The target is an NlpC/P60 domain-containing protein from Frankia, and the sequence used here may represent just one domain of it. The modelled binding site comprises an alanine-rich helix, neighboring strands bearing hydrophobic side chains, and nearby loops.

Target sequence: MRKFREPDYGENGFDCSGLTRAAYAAAGITIPRVAQDQFDAGPRLSPGTPLEIGDLVFYGTSEFDITHVGIYIGSGNMVNAPRRGAPVRTETYVRSSYRGATRPAA

The binder is a nanobody of 117 residues, starting from this sequence: EVQLVESGGGLVQPGGSLTLSCAASGFTLSSYVMAWYRQAPGKKRELVAYITISGNTAYMKSVKGRFTISRDNAKNSVYLQMNSLRAEDTAVYYCAAGRWAFIWSYWGQGTLVTVSS

Predicted complex (target, then binder):
């Protein structure tokens, strides 16, 4: 069991892909542990496909160097763990390093 | 019209017990991760417990062994049994629902629990 201390999206003890994995595990869906592997496991959304709540959004220097992942929550925002030990927080999903999205429950 | 309605809050002495209920309407609770949060005066809202779609549970450290979250899908409700209550458990308790943990789509209005001698 993952420990929870911070309310809302302020949970700590996660890295980026650990948060997404825990969130999906609670829904009964297993996704890989590492962000790159989550991206590669897909299913990848085609460019231009509107994001839906729960979609995984990925960042990196290329599609072969994924360094971050978050979960889309609507209205242009994601929930993410910016780094291990930092609180889970809501941020815009729009970044220059954005590499695409997947929809594991699809 | 999705709603979560908490009930069961009240005044209780230290060491006492309360059962909180959260009734869902407008959606089928069995497809959702359910959680209880609490917010004490002047503090940020904090996760207390959640129960997964399959019935697995997780608790914050300070309530583990004292609080039990459960769900009754037939009654479309989730419960928080609170035993061995302490003054620091005083808070407004909120029910939350989401398709994934930590991404809560619906929140109740809250029910006040006061633990005081």

Every structure and effect described here is computed, and none comes from a binding measurement. Residues are numbered sequentially along each chain, not by an antibody scheme. Each mutant is made from, and compared with, the best design so far, called the parent. The first parent has no reliably predicted position on the target.

The Tyr50Trp mutant, in CDR2, is predicted to leave the nanobody less able to bind. Tryptophan keeps the position aromatic but enlarges the ring system and drops the hydroxyl. Neither design docks convincingly, so the loss cannot be traced to a contact.

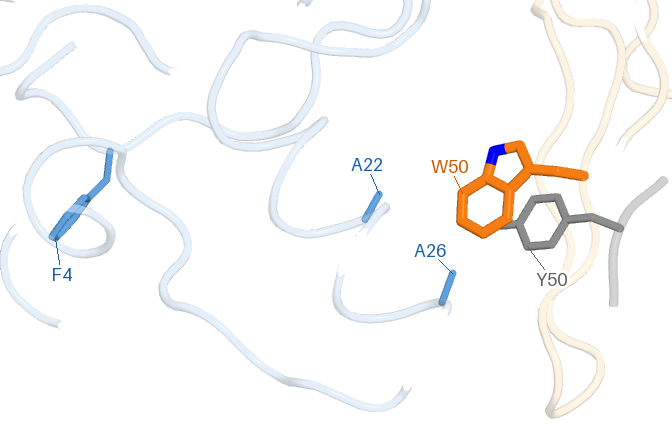
Tyr50Trp is shown with the old side chain in gray, the new one in orange, and target residues Phe4, Ala22 and Ala26 in blue. Throughout, dashed lines are the polar contacts of just the one model drawn; the text follows the consensus of the predictions, so the two can differ.

With Ala58Leu, also in CDR2, the nanobody is expected to bind more loosely. A methyl group gives way to a larger hydrophobic side chain, but the placement remains uncertain and offers no explanation.

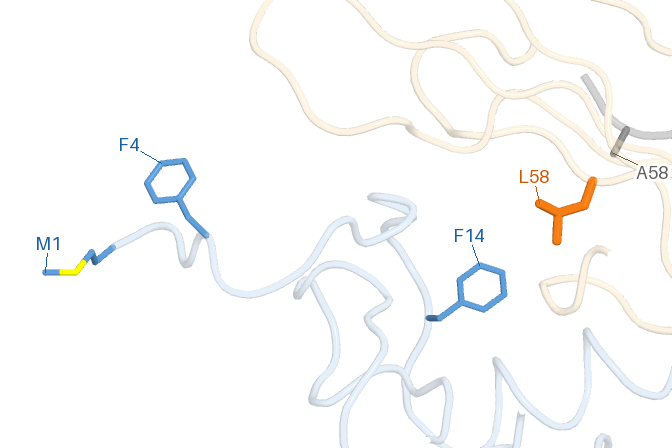
Ala58Leu is shown with target Met1, Phe4 and Phe14.

The Ile103Met change, in CDR3, compromises predicted affinity. Methionine is longer and more flexible than branched isoleucine, though without a dependable complex we cannot say what either one touches.

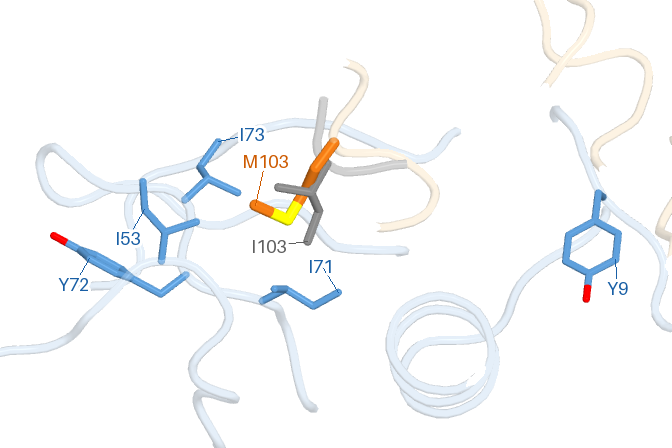
Ile103Met is shown with target Tyr9, Ile53, Ile71, Tyr72 and Ile73.

For Arg99Val with Ala101Val, the takeaway is that modelled binding deteriorates. The pair removes a positive charge from CDR3 and introduces two branched hydrophobic residues. Docking stays unresolved, the two effects cannot be separated, and the starting design remains the parent.

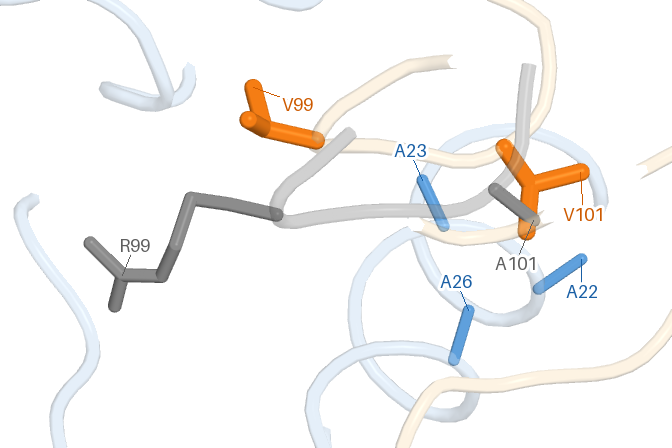
Arg99Val and Ala101Val are shown with target Ala22, Ala23 and Ala26.

The calculation places Tyr59Ile, in CDR2, far above the parent. The nanobody now adopts a defined position, yet its Ile59 makes no lasting contact with the target. The benefit is presumably indirect, perhaps through the way a smaller aliphatic side chain lets CDR2 sit. This mutant becomes the parent.

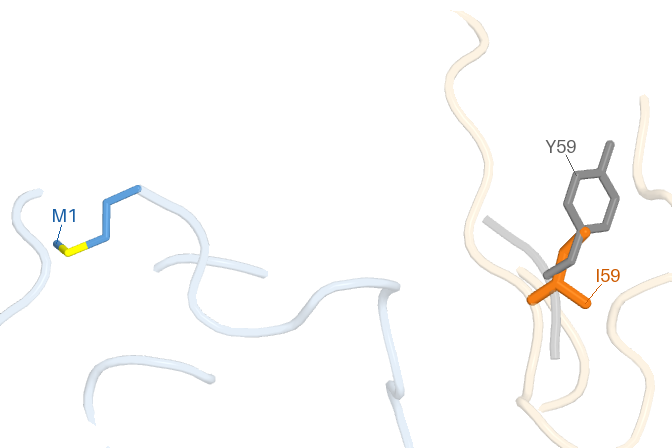
Tyr59Ile is shown with target Met1.

For Tyr50Asn with Phe102Met, the model returns severely impaired binding. In the parent, binder Tyr50 rests against target Tyr9, while Phe102 in CDR3 nestles among target Tyr9, Phe14, Leu19, Ala22 and Ala23. With both rings gone, the complex is no longer well defined. Lost hydrophobic packing is a plausible cause, though neither change can be blamed alone.

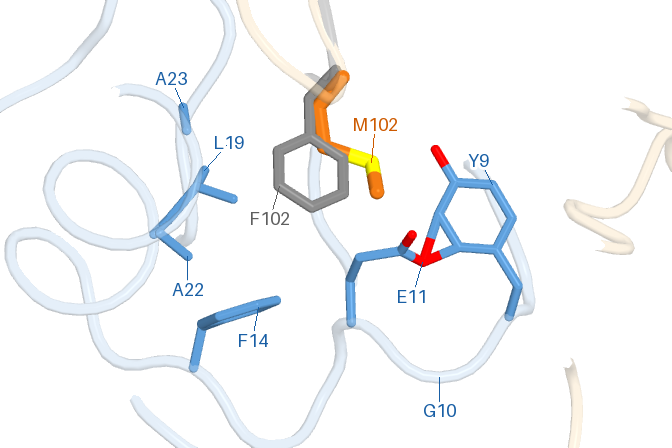
Phe102Met is shown with target residues including Tyr9, Phe14, Leu19, Ala22 and Ala23.

The Arg99Leu mutant is predicted to be far less able to bind. Binder Arg99 only grazes target Ala27, yet a hydrophobic replacement leaves the nanobody without a settled placement. So marginal a contact does not explain so large a loss.

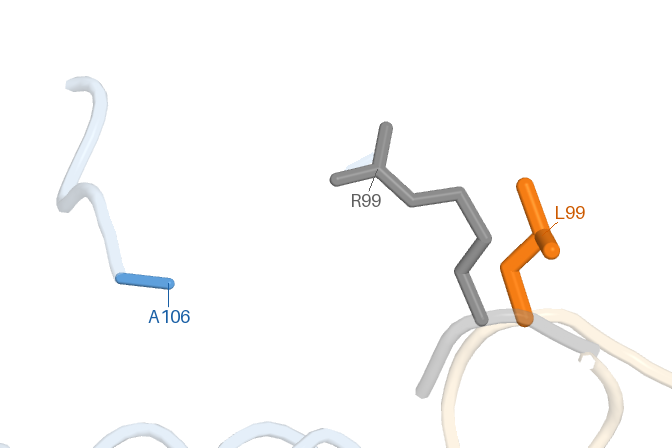
Arg99Leu is shown with target Ala106.

With Trp100Met, in CDR3, the nanobody is expected to bind much more loosely. The parent's tryptophan spans Ala23 and Tyr24 on the target helix and reaches target Ile53 and Gly54. The mutant has no reliable docking. Methionine is hydrophobic too, but its flexible chain probably cannot stand in for a broad, rigid ring across this surface.

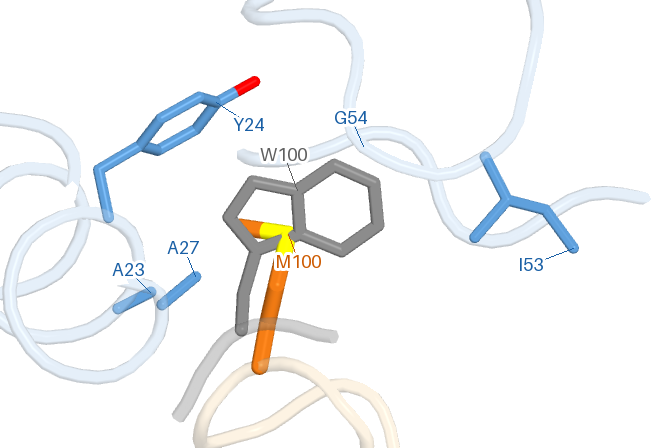
Trp100Met is shown with target Ala23, Tyr24, Ala27, Ile53 and Gly54.

The Arg99Asn change sharply compromises predicted affinity. A neutral polar amide replaces the arginine that brushes target Ala27, and the placement becomes uncertain, as it does with leucine. Arginine may contribute through its charge or by supporting the shape of CDR3, neither of which requires close contact with the target.

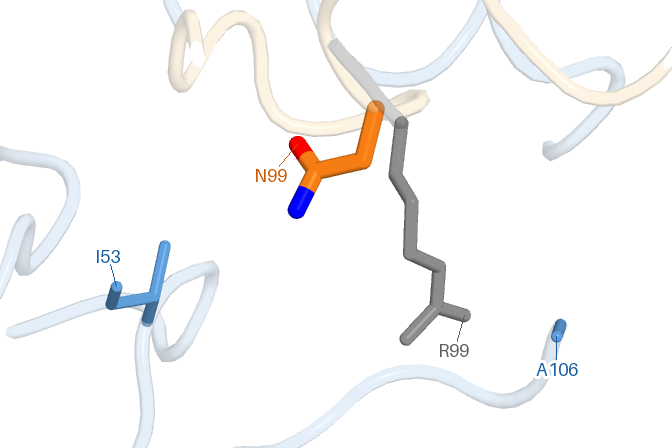
Arg99Asn, laid onto the parent's pose, is shown with target Ile53 and Ala106.

The takeaway for Ile103Val is that modelled binding improves greatly. Valine lies against Ile71 and Ile73 in the target's strand region, just as isoleucine does, but is one carbon smaller. The nanobody shifts, and its Leu47 and Phe102 lose contact with target Tyr9. A compact side chain may let CDR3 seat more comfortably, which would also fit the loss seen with the longer methionine. Notice that a design can improve while giving up contacts. Val103 joins Ile59 in the parent.

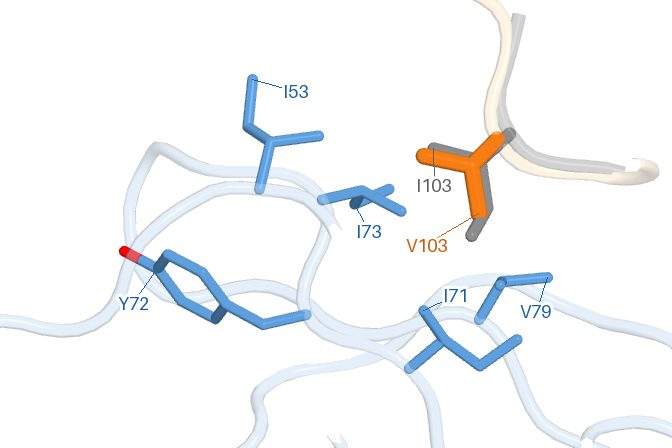
Ile103Val is shown with target Ile53, Ile71, Tyr72, Ile73 and Val79.

The calculation puts Arg99Ser far below the parent. Serine keeps the same faint contact with target Ala27, although the nanobody moves. Again the contacts do not account for the result, but losses with hydrophobic, amide and small polar residues suggest that something particular to arginine matters.

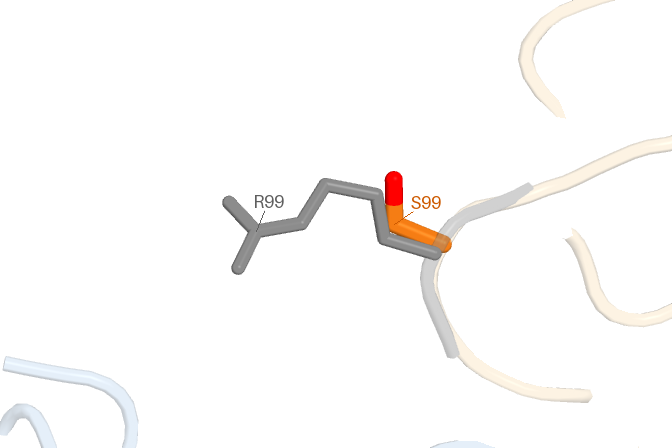
Arg99Ser is shown with no target residue near enough to draw.

For Thr52Leu with Val103Ile, the model gives greatly impaired binding. The nanobody takes up a different pose. In CDR2, Leu52 loses the contact that threonine makes with target Ala26, and the restored Ile103 meets target Leu19 instead of Ile71 and Ile73. The result agrees with a preference for valine at binder position 103, but it does not isolate the effect of leucine.

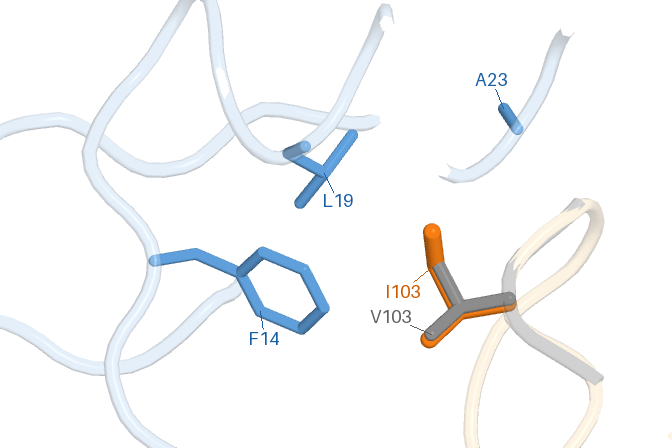
Val103Ile is shown with target Phe14, Leu19 and Ala23, with the parent laid onto the new pose.

The mutant combining Thr52Gln and Ile53Gln is predicted to be much less able to bind. In the parent, binder Thr52 leans on target Ala26, while binder Ile53 forms a backbone-to-backbone hydrogen bond with that alanine and covers target Ala27. With two glutamines, no dependable complex emerges. Long, flexible polar side chains may be a poor match for the methyl groups at this end of the helix, though either change could dominate.

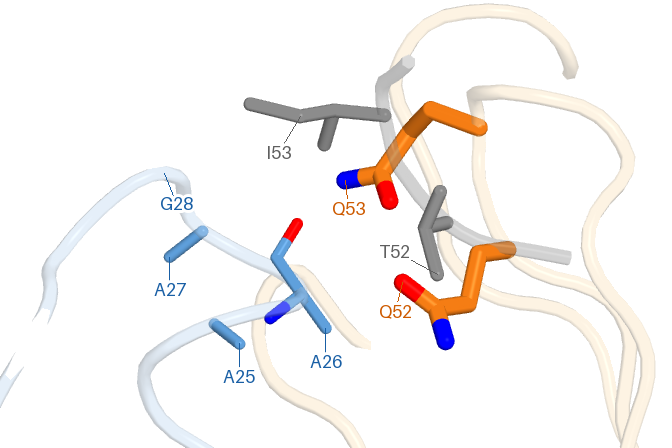
Thr52Gln and Ile53Gln are shown with target Ala25, Ala26, Ala27 and Gly28.

With Val33Ile, in CDR1, the nanobody is expected to bind far more loosely. Valine touches target Ala26, and isoleucine reaches Ala27 as well. However, the pose moves, and binder Ile53 loses both its backbone hydrogen bond to Ala26 and its packing against Ala27. The extra carbon appears to wedge CDR2 away from the helix, so a local gain costs more elsewhere.

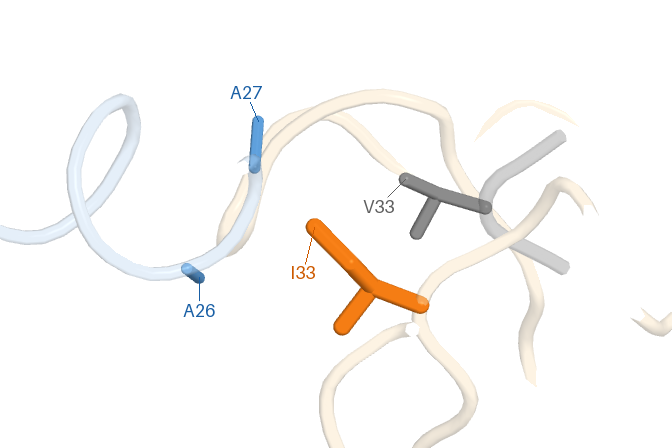
Val33Ile is shown with target Ala26 and Ala27.

The Val33Asn change severely compromises predicted affinity. The parent's contact with target Ala26 gives way to an uncertain placement. Asparagine is close to valine in size, so polarity is a likely problem: an alanine methyl group offers an amide no hydrogen bonds to replace those it makes with water.

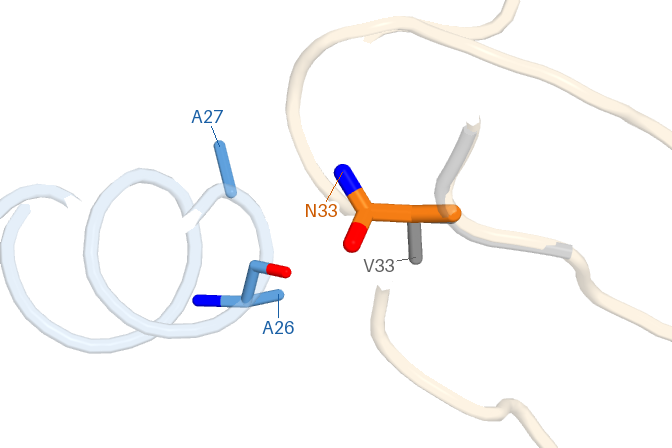
Val33Asn, laid onto the parent's pose, is shown with target Ala26 and Ala27.

For Trp100Phe, the takeaway is that modelled binding holds about steady. Phenylalanine retains target Ala23, Tyr24 and Gly54 and, as the pose adjusts, trades target Ile53 for Ala27 and Ala105. Set beside the methionine result, this suggests that an aromatic face matters more than the particular ring. With no clear gain, the parent keeps Trp100.

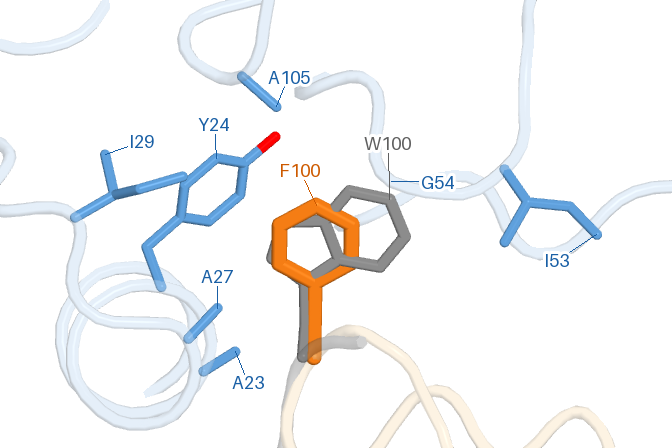
Trp100Phe is shown with target Ala23, Tyr24, Ala27, Ile29, Ile53, Gly54 and Ala105.

The calculation places Leu29Phe with Thr52His above the parent. Position 29, in CDR1, has no persistent target contact before or after. His52 keeps threonine's contact with target Ala26 and extends to Ala25. The nanobody also shifts, bringing its Tyr50 against target Ala26 and its Ala58 against target Tyr9. The histidine ring may cover the helix more fully, but an indirect contribution from Phe29 cannot be excluded. Both changes are carried forward.

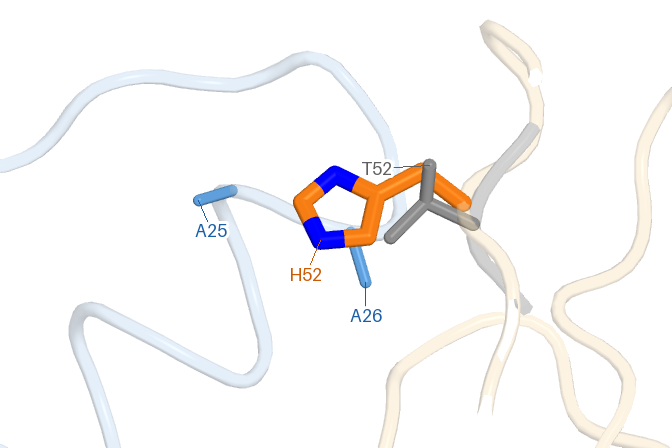
Thr52His is shown with target Ala25 and Ala26.

For Val33Gln, the model reports heavily impaired binding. The parent's valine still rests on target Ala26, whereas the mutant cannot be placed with confidence. Glutamine is both larger and more polar, so it probably combines the difficulties inferred for isoleucine and asparagine. Val33 stays.

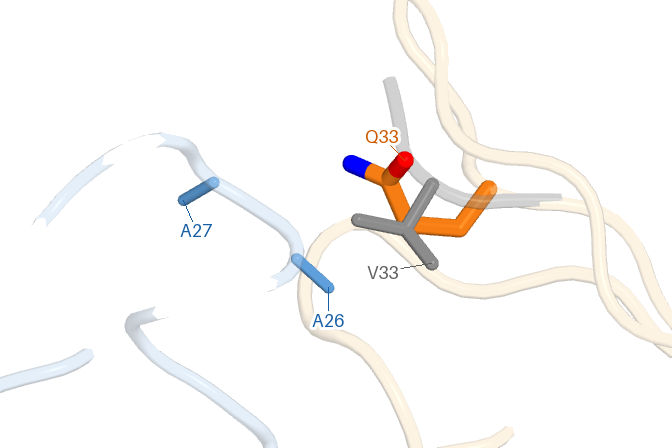
Val33Gln is shown with target Ala26 and Ala27.

The best design overall carries Leu29Phe, Thr52His, Tyr59Ile and Ile103Val. It is predicted to bind far better than the starting nanobody, and its interface is modelled with confidence.

Final sequence: EVQLVESGGGLVQPGGSLTLSCAASGFTFSSYVMAWYRQAPGKKRELVAYIHISGNTAIMKSVKGRFTISRDNAKNSVYLQMNSLRAEDTAVYYCAAGRWAFVWSYWGQGTLVTVSS

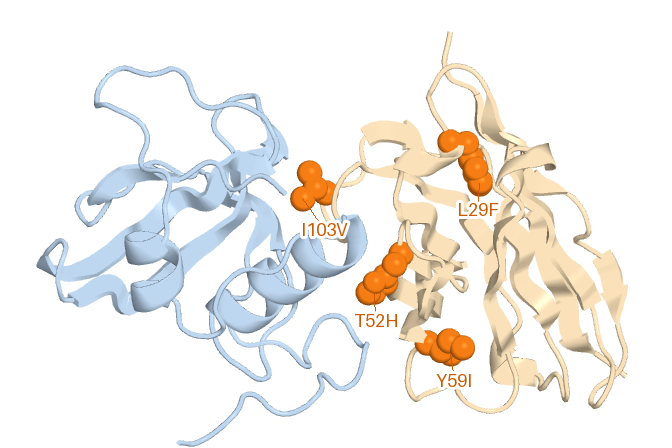
The whole final complex is shown with the target in pale blue, the binder in pale orange, and side chains that differ from the start as orange spheres.

Against this target, the predictions favor a close, largely hydrophobic fit around the alanine-rich helix. CDR3 supplies much of it. Binder position 100 does best with an aromatic ring, either tryptophan or phenylalanine, over target Ala23, Tyr24 and Gly54. Binder Phe102 covers target Phe14, Leu19, Ala22 and Ala23, although its importance is tested only in a double mutant. At binder position 103, compact valine is preferred against target Ile71 and Ile73.

Around target Ala26, the favored binder has a small nonpolar Val33 alongside Tyr50, His52 and Ile53. Backbone hydrogen bonds join binder Ile53 to target Ala26 and binder Ala101 to target Ala23, so neighboring side chains should leave room for the main chains to meet. The target loop from Asp8 to Glu11 is contacted by binder Ala58, Met60 and Lys61, with a hydrogen bond from framework Tyr37 to target Glu11; these framework positions are untested.

The predictions also favor Ile59 and Arg99 in the binder despite their having little or no target contact, so such positions should not be assumed free to vary. They argue against added bulk or polarity at 33, side chains longer than valine at 103, losing the ring at 100, replacing Arg99, and placing glutamines together at 52 and 53.